Client: The target is a bacterial HicA family toxin from a type II toxin-antitoxin system.

Target sequence: MKAADVITSLEGAGWVEVRQAGSHKQFKHPTNPNVVTVPVHGSRDLPIGTLKSIERKSGLTLRP

Starting antibody Fv: VH: QVQLVQSGAEVKKPGASVKVSCKAFGYTFTDHMIHWVRQAPGQGLEWVGWIEPKGGDTNYAQKFQGRVTMTRDTSISTAYMELSRLRSDDTAVYYCARDDSERLIIDIWGQGTMVTVSS VL: DIQMTQSPSSVSASVGDRVTIACRASESILNFLNWYQQRPGKAPQLLIYAASTLQSGVPSRFSGSGSGTDFTLTINSLQPEDFATYYCQQIMSKPATFGGGTKLEIK

Computed backbone of the complex, before any changes:
């Protein structure tokens, strides 16, 4: 799953990109206290461990 | 124990440049962003910009674009802000402040550096 | 840029009073708003983040509320150390703009 697809899913669930630190985009949500970080390395698929971390922090299901 | 320590006060003439330093203690310098915020005498807080210390990426308020340069030296855990073509309305206290990457909040401020620009 | 407007610019109050300070954003910032306290001659200190969450060590007499464009900071039962200037800040988008400040003075 690519970073762009993950970002679309986050934004659809109310997450807002508030900044970028290097190649990492950082997202906040008004009711979820976690900060979600998405590494953006061109069009490469995110590692499965990174996807699982994003799912855990966001509460989203991101797998096809 | 987490603190930011800034360089001492500066007096400059119009047209000169100033470089303010900000040394970090008690945390991993490259893990957190540094904001620069200034305050003219008797005035409010004005955001100047931020630097991401690991990669050196910067973001400047449009008012300062072209006159400000933010850098860092990770080997000594120090951030810098340089402001060029100084004018009298640049007279202010300049603060550096840490942005905690876990909460995206500014939680620690330096003591401030007074920069006075006068003929 | 997102403009932040604070009101009033100053307020006079007595120890023990309840004070409310307002902050308005020019467009929605959800709850991505911080409050800072600046005592005379000192650097600002974080008071509240995410509109309503108190920073560690901040007394419970401070509270924040609001979302979208309208926010308030409330101080219950003012203490002598609370006479300071208060700033809001949005972190929704760059530049991370501050309000103009509200100076709280002893009556």
């Amino acid at each position: 799953m690519k970073a762009a697809d993950v970002i679309t899913s986050l934004e659809g669930a109310g997450w807002v990109e508030v900044r970028q630190a290097g190649s990492h985009k950082q997202f906040k949500h008004p009711t979820n206290p976690n900060v979600v970080t998405v590494p953006v390395h061109g069009s490469r698929d995110l590692p499965i461990g990174t996807l699982k971390s994003i799912e855990r922090k966001s509460g989203l299901t991101l797998r096809p | 124990q987490v603190q930011l320590v800034q360089s001492g006060a500066e007096v400059k003439k119009p047209g000169a440049s100033v470089k303010v330093s900000c040394k970090a203690f008690g945390y991993t310098f490259t893990d957190h962003m540094i904001h620069w915020v200034r305050q003219a005498p008797g005035q409010g807080l004005e955001w100047v910009g931020w630097i991401e210390p690991k990669g050196g990426d910067t973001n400047y308020a449009q008012k300062f674009q072209g006159r400000v340069t933010m850098t860092r030296d990770t080997s000594i855990s120090t951030a810098y802000m340089e402001l060029s073509r100084l004018r009298s309305d640049d007279t202010a206290v300049y603060y550096c402040a840490r942005d905690d990457s876990e909460r995206l909040i500014i939680d620690i401020w330096g003591q401030g550096t007074m920069v006075t620009v006068s003929s | 840029d997102i403009q932040m407007t604070q009101s009033p610019s100053s307020v006079s109050a007595s120890v023990g009073d309840r004070v409310t300070i307002a902050c308005r954003a020019s467009e929605s910032i959800l709850n991505f708003l911080n409050w800072y306290q600046q005592r005379p001659g000192k650097a600002p200190q974080l008071l509240i983040y995410a509109a309503s969450t108190l920073q560690s060590g901040v007394p419970s007499r401070f509270s924040g509320s609001g979302s979208g464009t309208d926010f308030t900071l409330t101080i219950n039962s003012l203490q002598p150390e609370d006479f300071a200037t208060y700033y809001c800040q949005q972190i929704m988008s760059k530049p991370a703009t501050f309000g103009g400040g509200t100076k709280l003075e002893i009556k």

Consultant: All structures and binding effects discussed here are computed predictions rather than measurements.

Client: Numbering each chain sequentially, the first design is VL N31E. What does it change?

Consultant: Asn31 in CDR-L1 rests against target Pro30 and hydrogen-bonds to its backbone. The edit is strongly disfavored by the calculation, and no reliable binding pose emerges. Glutamate is longer and cannot donate a hydrogen bond, which probably makes it a poor partner for that backbone.

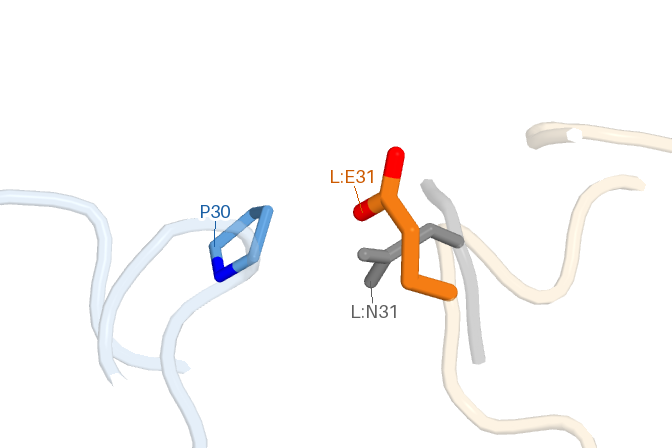
VL N31E is shown near target Pro30, with the old side chain gray, the new one orange and the target blue. The close-ups each come from a single predicted structure, whose polar contacts are dashed; the text follows the consensus of the predictions, so the two can differ.

Client: What about VH E102N?

Consultant: Glu102 in CDR-H3 only grazes target Val35. Predicted affinity increases, and this design becomes the baseline. Asn102 lightly touches target Pro33 and Val35, while the backbone of VH Arg103 gains a hydrogen bond to target Lys28. A shorter, neutral side chain may let the loop settle beside these nonpolar residues.

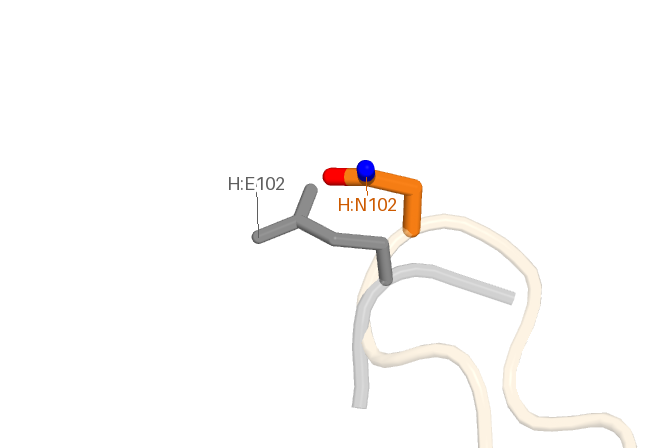
VH E102N is shown with no target residue close enough to draw.

Client: How does VL I91D fare on that baseline?

Consultant: Ile91 in CDR-L3 lies against target Lys28. The calculation favors the edit, so it is carried forward. Asp91 forms salt bridges with target Arg19 and Lys28. VH Leu104 gains backbone hydrogen bonds to both and a contact with target Val18, while the VH Arg103 bond disappears. An acid plausibly suits these two positive charges better than a hydrocarbon does.

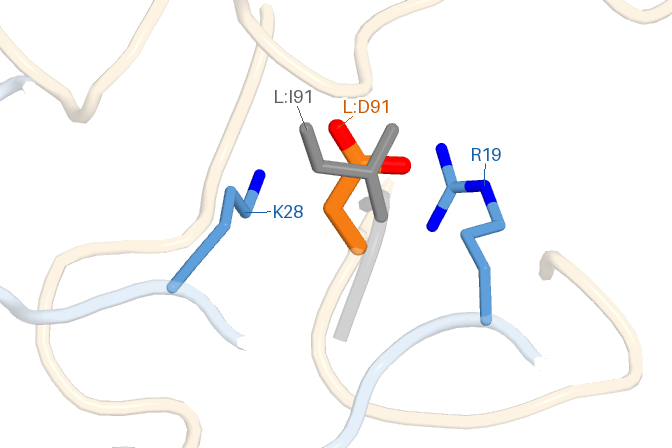
VL I91D is shown with target Arg19 and Lys28.

Client: And VH E52Y + VH I105P?

Consultant: Glu52 in CDR-H2 contacts target Ala21, and Ile105 in CDR-H3 brushes target Arg19 and Lys28. Predicted affinity decreases, so the baseline stays. Tyr52 still meets Ala21, but Pro105 makes no steady contact, and VH Leu104 loses both backbone hydrogen bonds and its contact with target Val18. Proline may distort the loop, though the effects of the two edits cannot be separated.

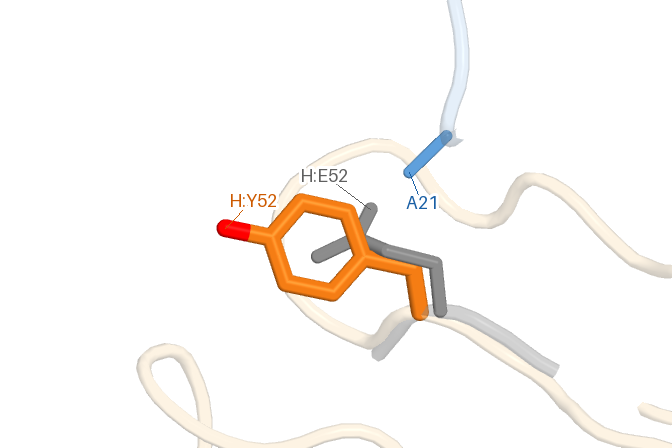
VH E52Y is shown beside target Ala21.

Client: What happens with VH L104Q?

Consultant: Leu104 in CDR-H3 nestles among target Val18, Arg19, Gln26, Lys28 and Val35, with its backbone bonded to Arg19 and Lys28. There is a large decrease in predicted affinity, and the edit is dropped. The model finds no dependable pose. The valines and the hydrocarbon stems of the longer target side chains probably prefer leucine to a polar amide.

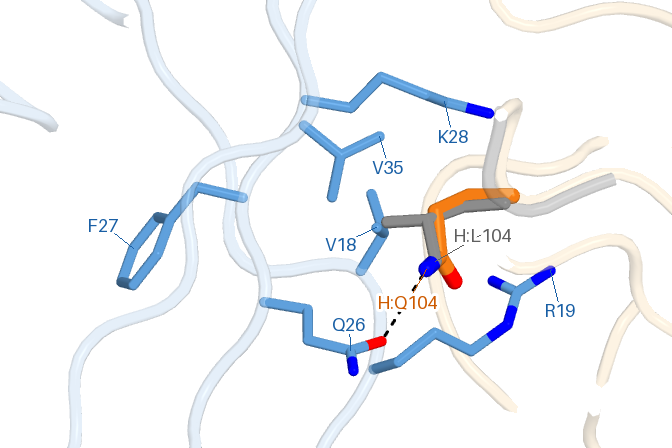
VH L104Q is shown among target Val18, Arg19, Gln26, Phe27, Lys28 and Val35.

Client: What does VH D57S + VL M92S do?

Consultant: Asp57 in CDR-H2 touches target Gly22 and hydrogen-bonds to its backbone, while Met92 in CDR-L3 leans on target Val16. Predicted affinity is about the same, and neither edit is kept. Ser57 preserves the hydrogen bond, and Ser92 only skims target Glu17 and Val18. VH Leu104 loses its Val18 contact and its bond to target Arg19, and VL Asp91 loses its Arg19 salt bridge. The contacts do not explain why these losses cost so little.

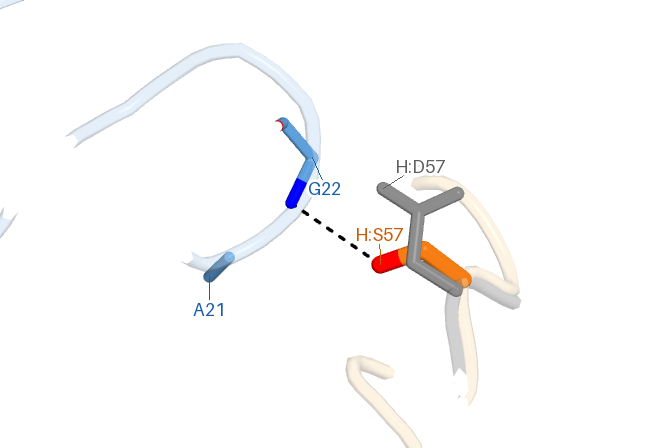
VH D57S is shown with target Ala21 and Gly22.

Client: How about VL N31Q?

Consultant: The baseline still has Asn31 bonded to the backbone of target Pro30. Glutamine is disfavored by the calculation, so asparagine stays. Gln31 touches Pro30 but loses the hydrogen bond. Since glutamate and glutamine are both one carbon longer, the shorter reach of asparagine seems to matter.

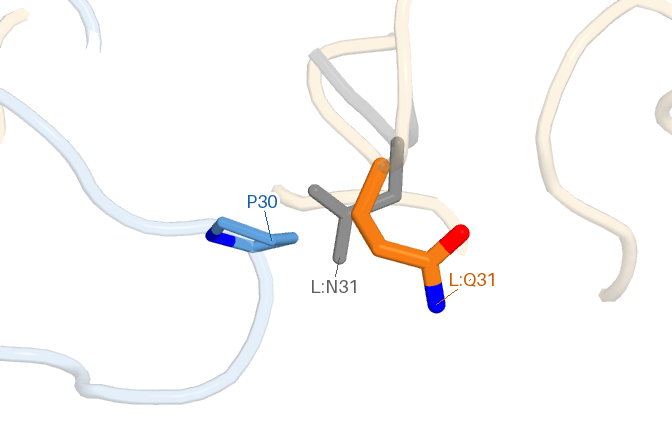
VL N31Q is shown beside target Pro30.

Client: And its neighbor, with VL L30I?

Consultant: Leu30 in CDR-L1 also sits against target Pro30. The calculation shows no clear preference, leaving the baseline as it is. Ile30 makes the same contact, suggesting that either branched hydrocarbon fits.

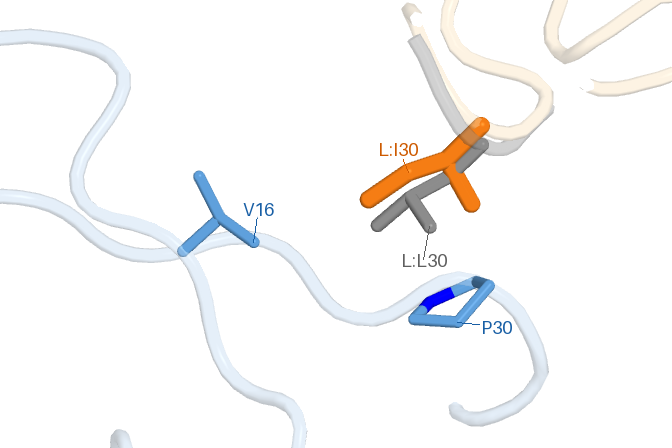
VL L30I is shown with target Val16 and Pro30.

Client: What comes of VH W50R + VL F32G?

Consultant: Trp50 in CDR-H2 contacts target Gln20, and Phe32 in CDR-L1 spans target Val16, Val18, Lys28, His29 and Pro30. Predicted affinity decreases sharply, and the pair is set aside. No trustworthy pose remains. Glycine removes a broad packing surface, and arginine adds positive charge near a basic patch, so either or both could be responsible.

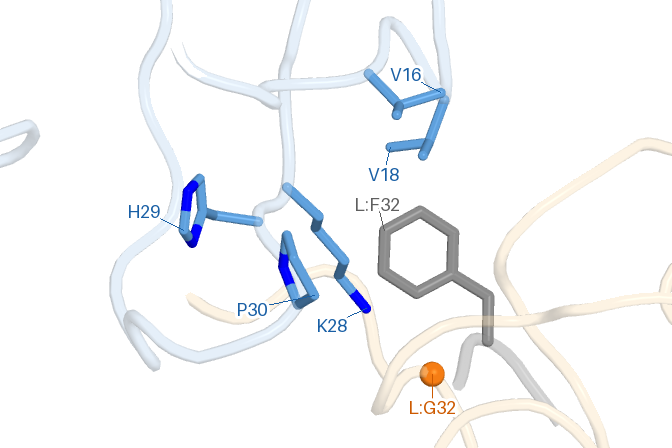
VL F32G is shown with target Val16, Val18, Lys28, His29 and Pro30.

Client: What about VH D99A?

Consultant: Asp99 in CDR-H3 forms a salt bridge with target Arg19. The calculation heavily disfavors the edit, and aspartate is retained. Ala99 hardly reaches Arg19, and VH Leu104 loses its contact with target Val18 and its backbone bond to target Lys28. The charge pair likely anchors Arg19 and helps position the loop.

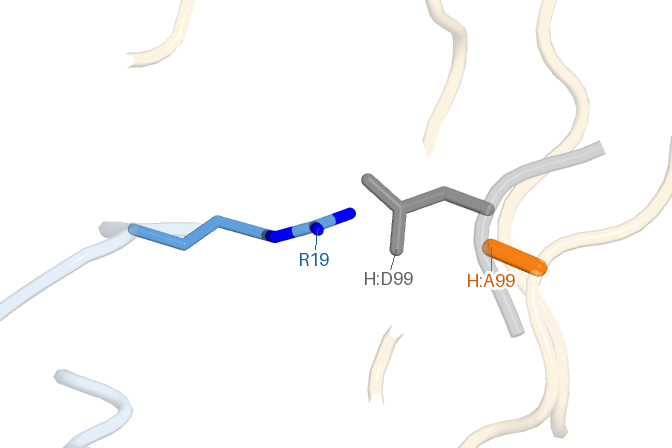
VH D99A is shown beside target Arg19.

Client: How does VL L30I + VL A96E compare?

Consultant: Leu30 rests on target Pro30, while Ala96 in CDR-L3 has no consistent target contact. Predicted affinity increases, and both edits enter the baseline. Ile30 keeps the Pro30 contact, and Glu96 forms a salt bridge with target Arg19 as VL Asp91 gives up its own. VH Leu104 and VL Met92 lose their packing against target Val18 and Val16, respectively. Because L30I alone makes little difference, the added acid is the likely source of the gain.

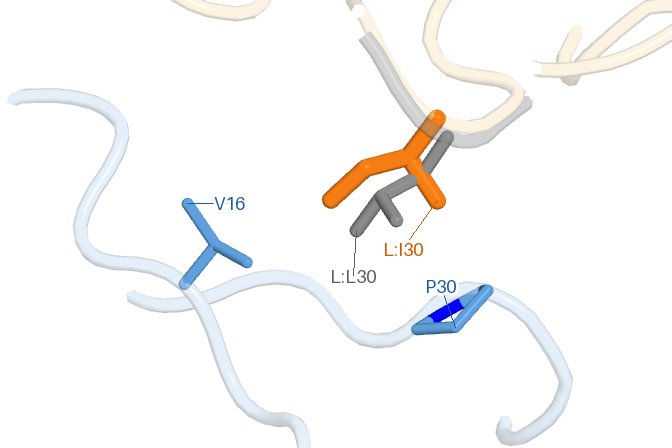
VL L30I is shown near target Val16 and Pro30.

Client: And VH E52D + VL K94E?

Consultant: Glu52 lies against target Ala21, and Lys94 in CDR-L3 holds a positive charge close to target Arg19. This design is favored by the calculation and becomes the baseline. Asp52 only grazes Ala21, and Glu94 lightly touches target Val18 and Arg19. VH Leu104 loses its packing and backbone bond with Arg19, and VL Phe32 loses Val18. Relief of charge repulsion is a plausible reason for the gain, but neither edit appears alone.

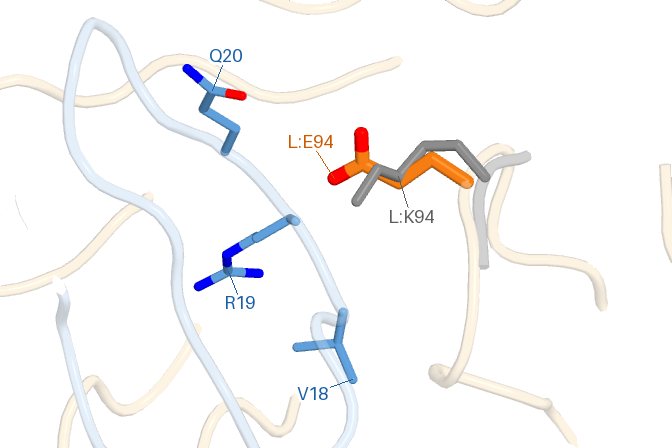
VL K94E is shown with target Val18, Arg19 and Gln20.

Client: What does VH L104H give?

Consultant: Leu104 now contacts target Gln26, Lys28 and Val35, with a backbone bond to Lys28. Predicted affinity decreases, so leucine stays. His104 keeps that bond but sits against target Val18, Arg19 and Lys28, leaving Gln26 and Val35. VH Trp50 picks up Arg19, and VL Phe32 regains Val18. Even so, a flat, polar ring seems a poorer fit here than leucine.

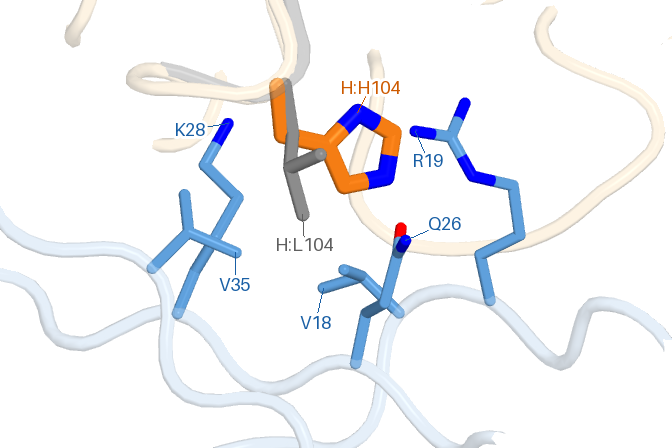
VH L104H is shown among target Val18, Arg19, Gln26, Lys28 and Val35.

Client: How about VH R103H?

Consultant: Arg103 in CDR-H3 makes glancing contact with target Lys28 and Val35. Predicted affinity holds roughly level, and the edit is not adopted. His103 brushes the same residues plus target Pro33, suggesting that this side chain is peripheral.

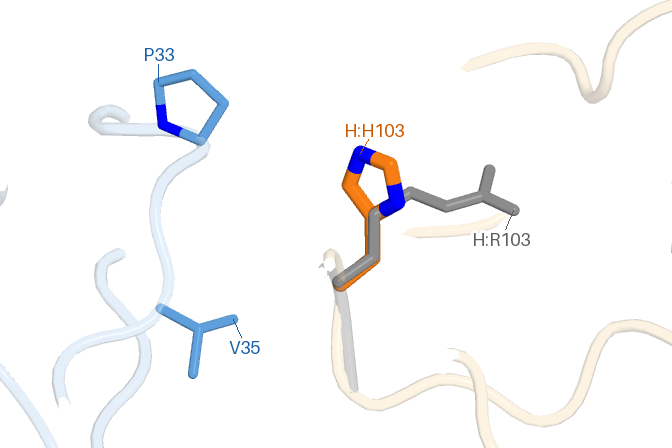
VH R103H is shown with target Pro33 and Val35.

Client: And VH D57N?

Consultant: Asp57 hydrogen-bonds to the backbone of target Gly22. The calculation rates the two designs about equally, so the baseline stands. Asn57 just skims target Ala21 and Gly22, while VL Glu96 recovers a salt bridge to target Arg19 that the current baseline lacks. These changes may offset each other, or the Gly22 bond may matter little.

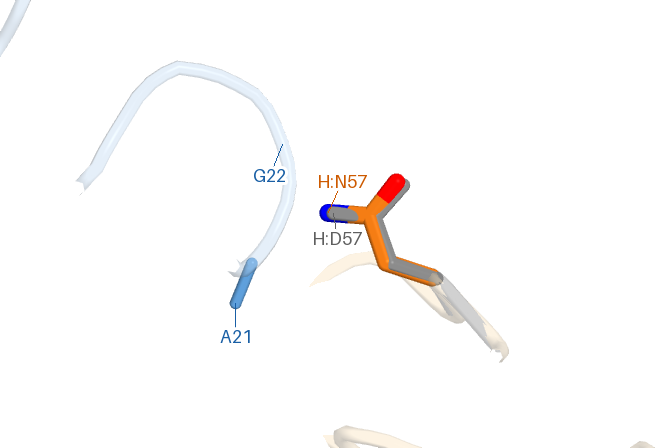
VH D57N is shown near target Ala21 and Gly22.

Client: What happens with VH L104D?

Consultant: Leu104 is seated against target Gln26, Lys28 and Val35. Aspartate is strongly disfavored by the calculation and is not kept. Yet Asp104 forms salt bridges with target Arg19 and Lys28 and retains the packing and backbone bond with Lys28, while VL Glu94 and Glu96 both pair with Arg19. The Gln26 and Val35 contacts vanish. Losing nonpolar packing and stripping water from a charge probably cost more than the bridges return, which fits the results for polar glutamine and histidine.

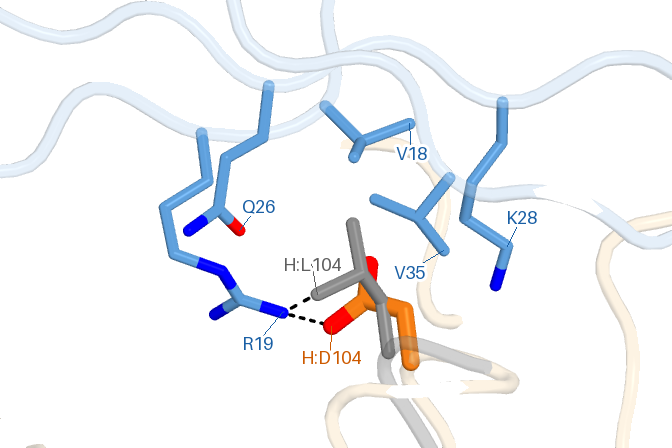
VH L104D is shown with target Val18, Arg19, Gln26, Lys28 and Val35.

Client: How does VL M92R fare?

Consultant: In this baseline, Met92 only brushes target Val16, Glu17 and Val18. Predicted affinity is essentially unchanged, and methionine stays. Arg92 lies against Val16 and hydrogen-bonds to the Glu17 backbone. VH Met33 gains contact with target Ala21 and VL Ile30 with Val16, while VL Phe32 trades target Pro30 for Val18. Since serine is also tolerated in a paired edit, this position seems permissive.

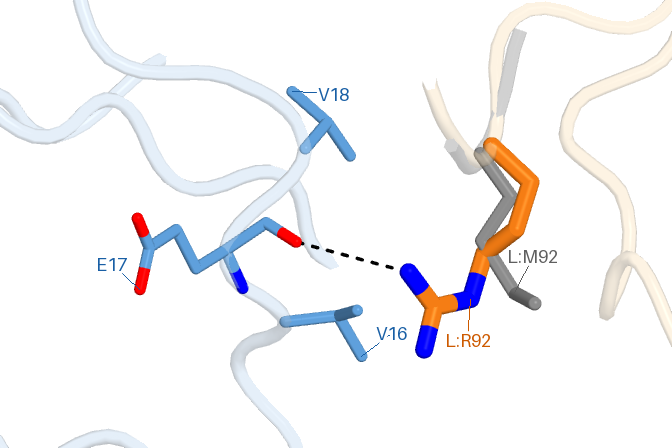
VL M92R is shown with target Val16, Glu17 and Val18.

Client: What about VH S101A?

Consultant: Ser101 in CDR-H3 scarcely touches target Val35. The calculation is largely indifferent, and the baseline is unchanged. Ala101 makes the same faint contact, so the hydroxyl probably contributes little.

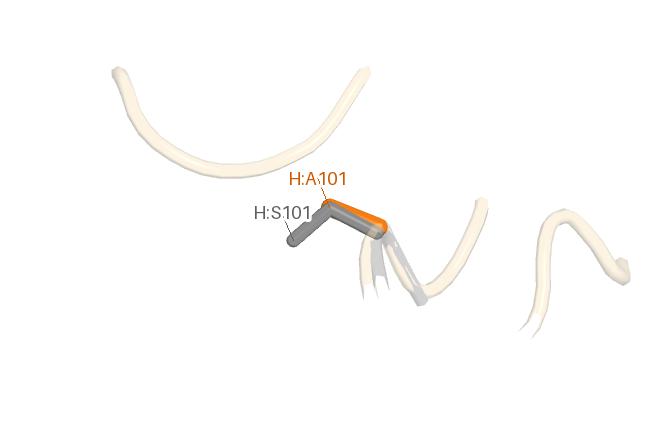
VH S101A is shown with no target residue near enough to draw.

Client: Which design comes out best overall?

Consultant: It is the one carrying VH E52D + VH E102N + VL L30I + VL I91D + VL K94E + VL A96E. The calculation favors it far above the start and models its interface with confidence.

Final sequence: VH: QVQLVQSGAEVKKPGASVKVSCKAFGYTFTDHMIHWVRQAPGQGLEWVGWIDPKGGDTNYAQKFQGRVTMTRDTSISTAYMELSRLRSDDTAVYYCARDDSNRLIIDIWGQGTMVTVSS VL: DIQMTQSPSSVSASVGDRVTIACRASESIINFLNWYQQRPGKAPQLLIYAASTLQSGVPSRFSGSGSGTDFTLTINSLQPEDFATYYCQQDMSEPETFGGGTKLEIK

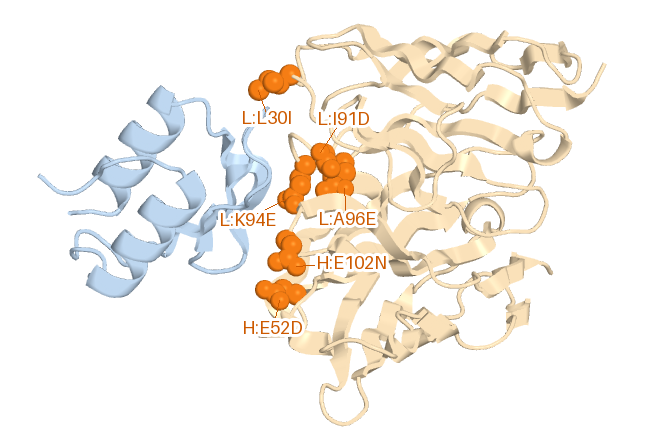
The whole final complex is shown with the target pale blue, the binder pale orange and the side chains that differ from the start as orange spheres.

Client: What does this target want from a binder?

Consultant: The predictions favor acids around target Arg19 and Lys28, with a nonpolar residue among them. VH Asp99 pairs with Arg19, VL Asp91 pairs with Lys28, and VH Leu104 packs against target Gln26, Lys28 and Val35. Glutamates at VL 94 and 96 also belong to favored designs, though each arrives with another edit and neither holds a steady salt bridge in the final model. At VH 102, neutral asparagine is preferred to glutamate.

Around target Pro30, the predictions favor the short hydrogen-bonding amide of VL Asn31, flanked by leucine or isoleucine at VL 30 and probably the broad ring of VL Phe32. VH 57, 101 and 103 and VL 92 tolerate the alternatives considered. The predictions argue against lengthening VL Asn31, removing the acid at VH 99, or putting a polar or charged side chain at VH 104, even one that adds salt bridges.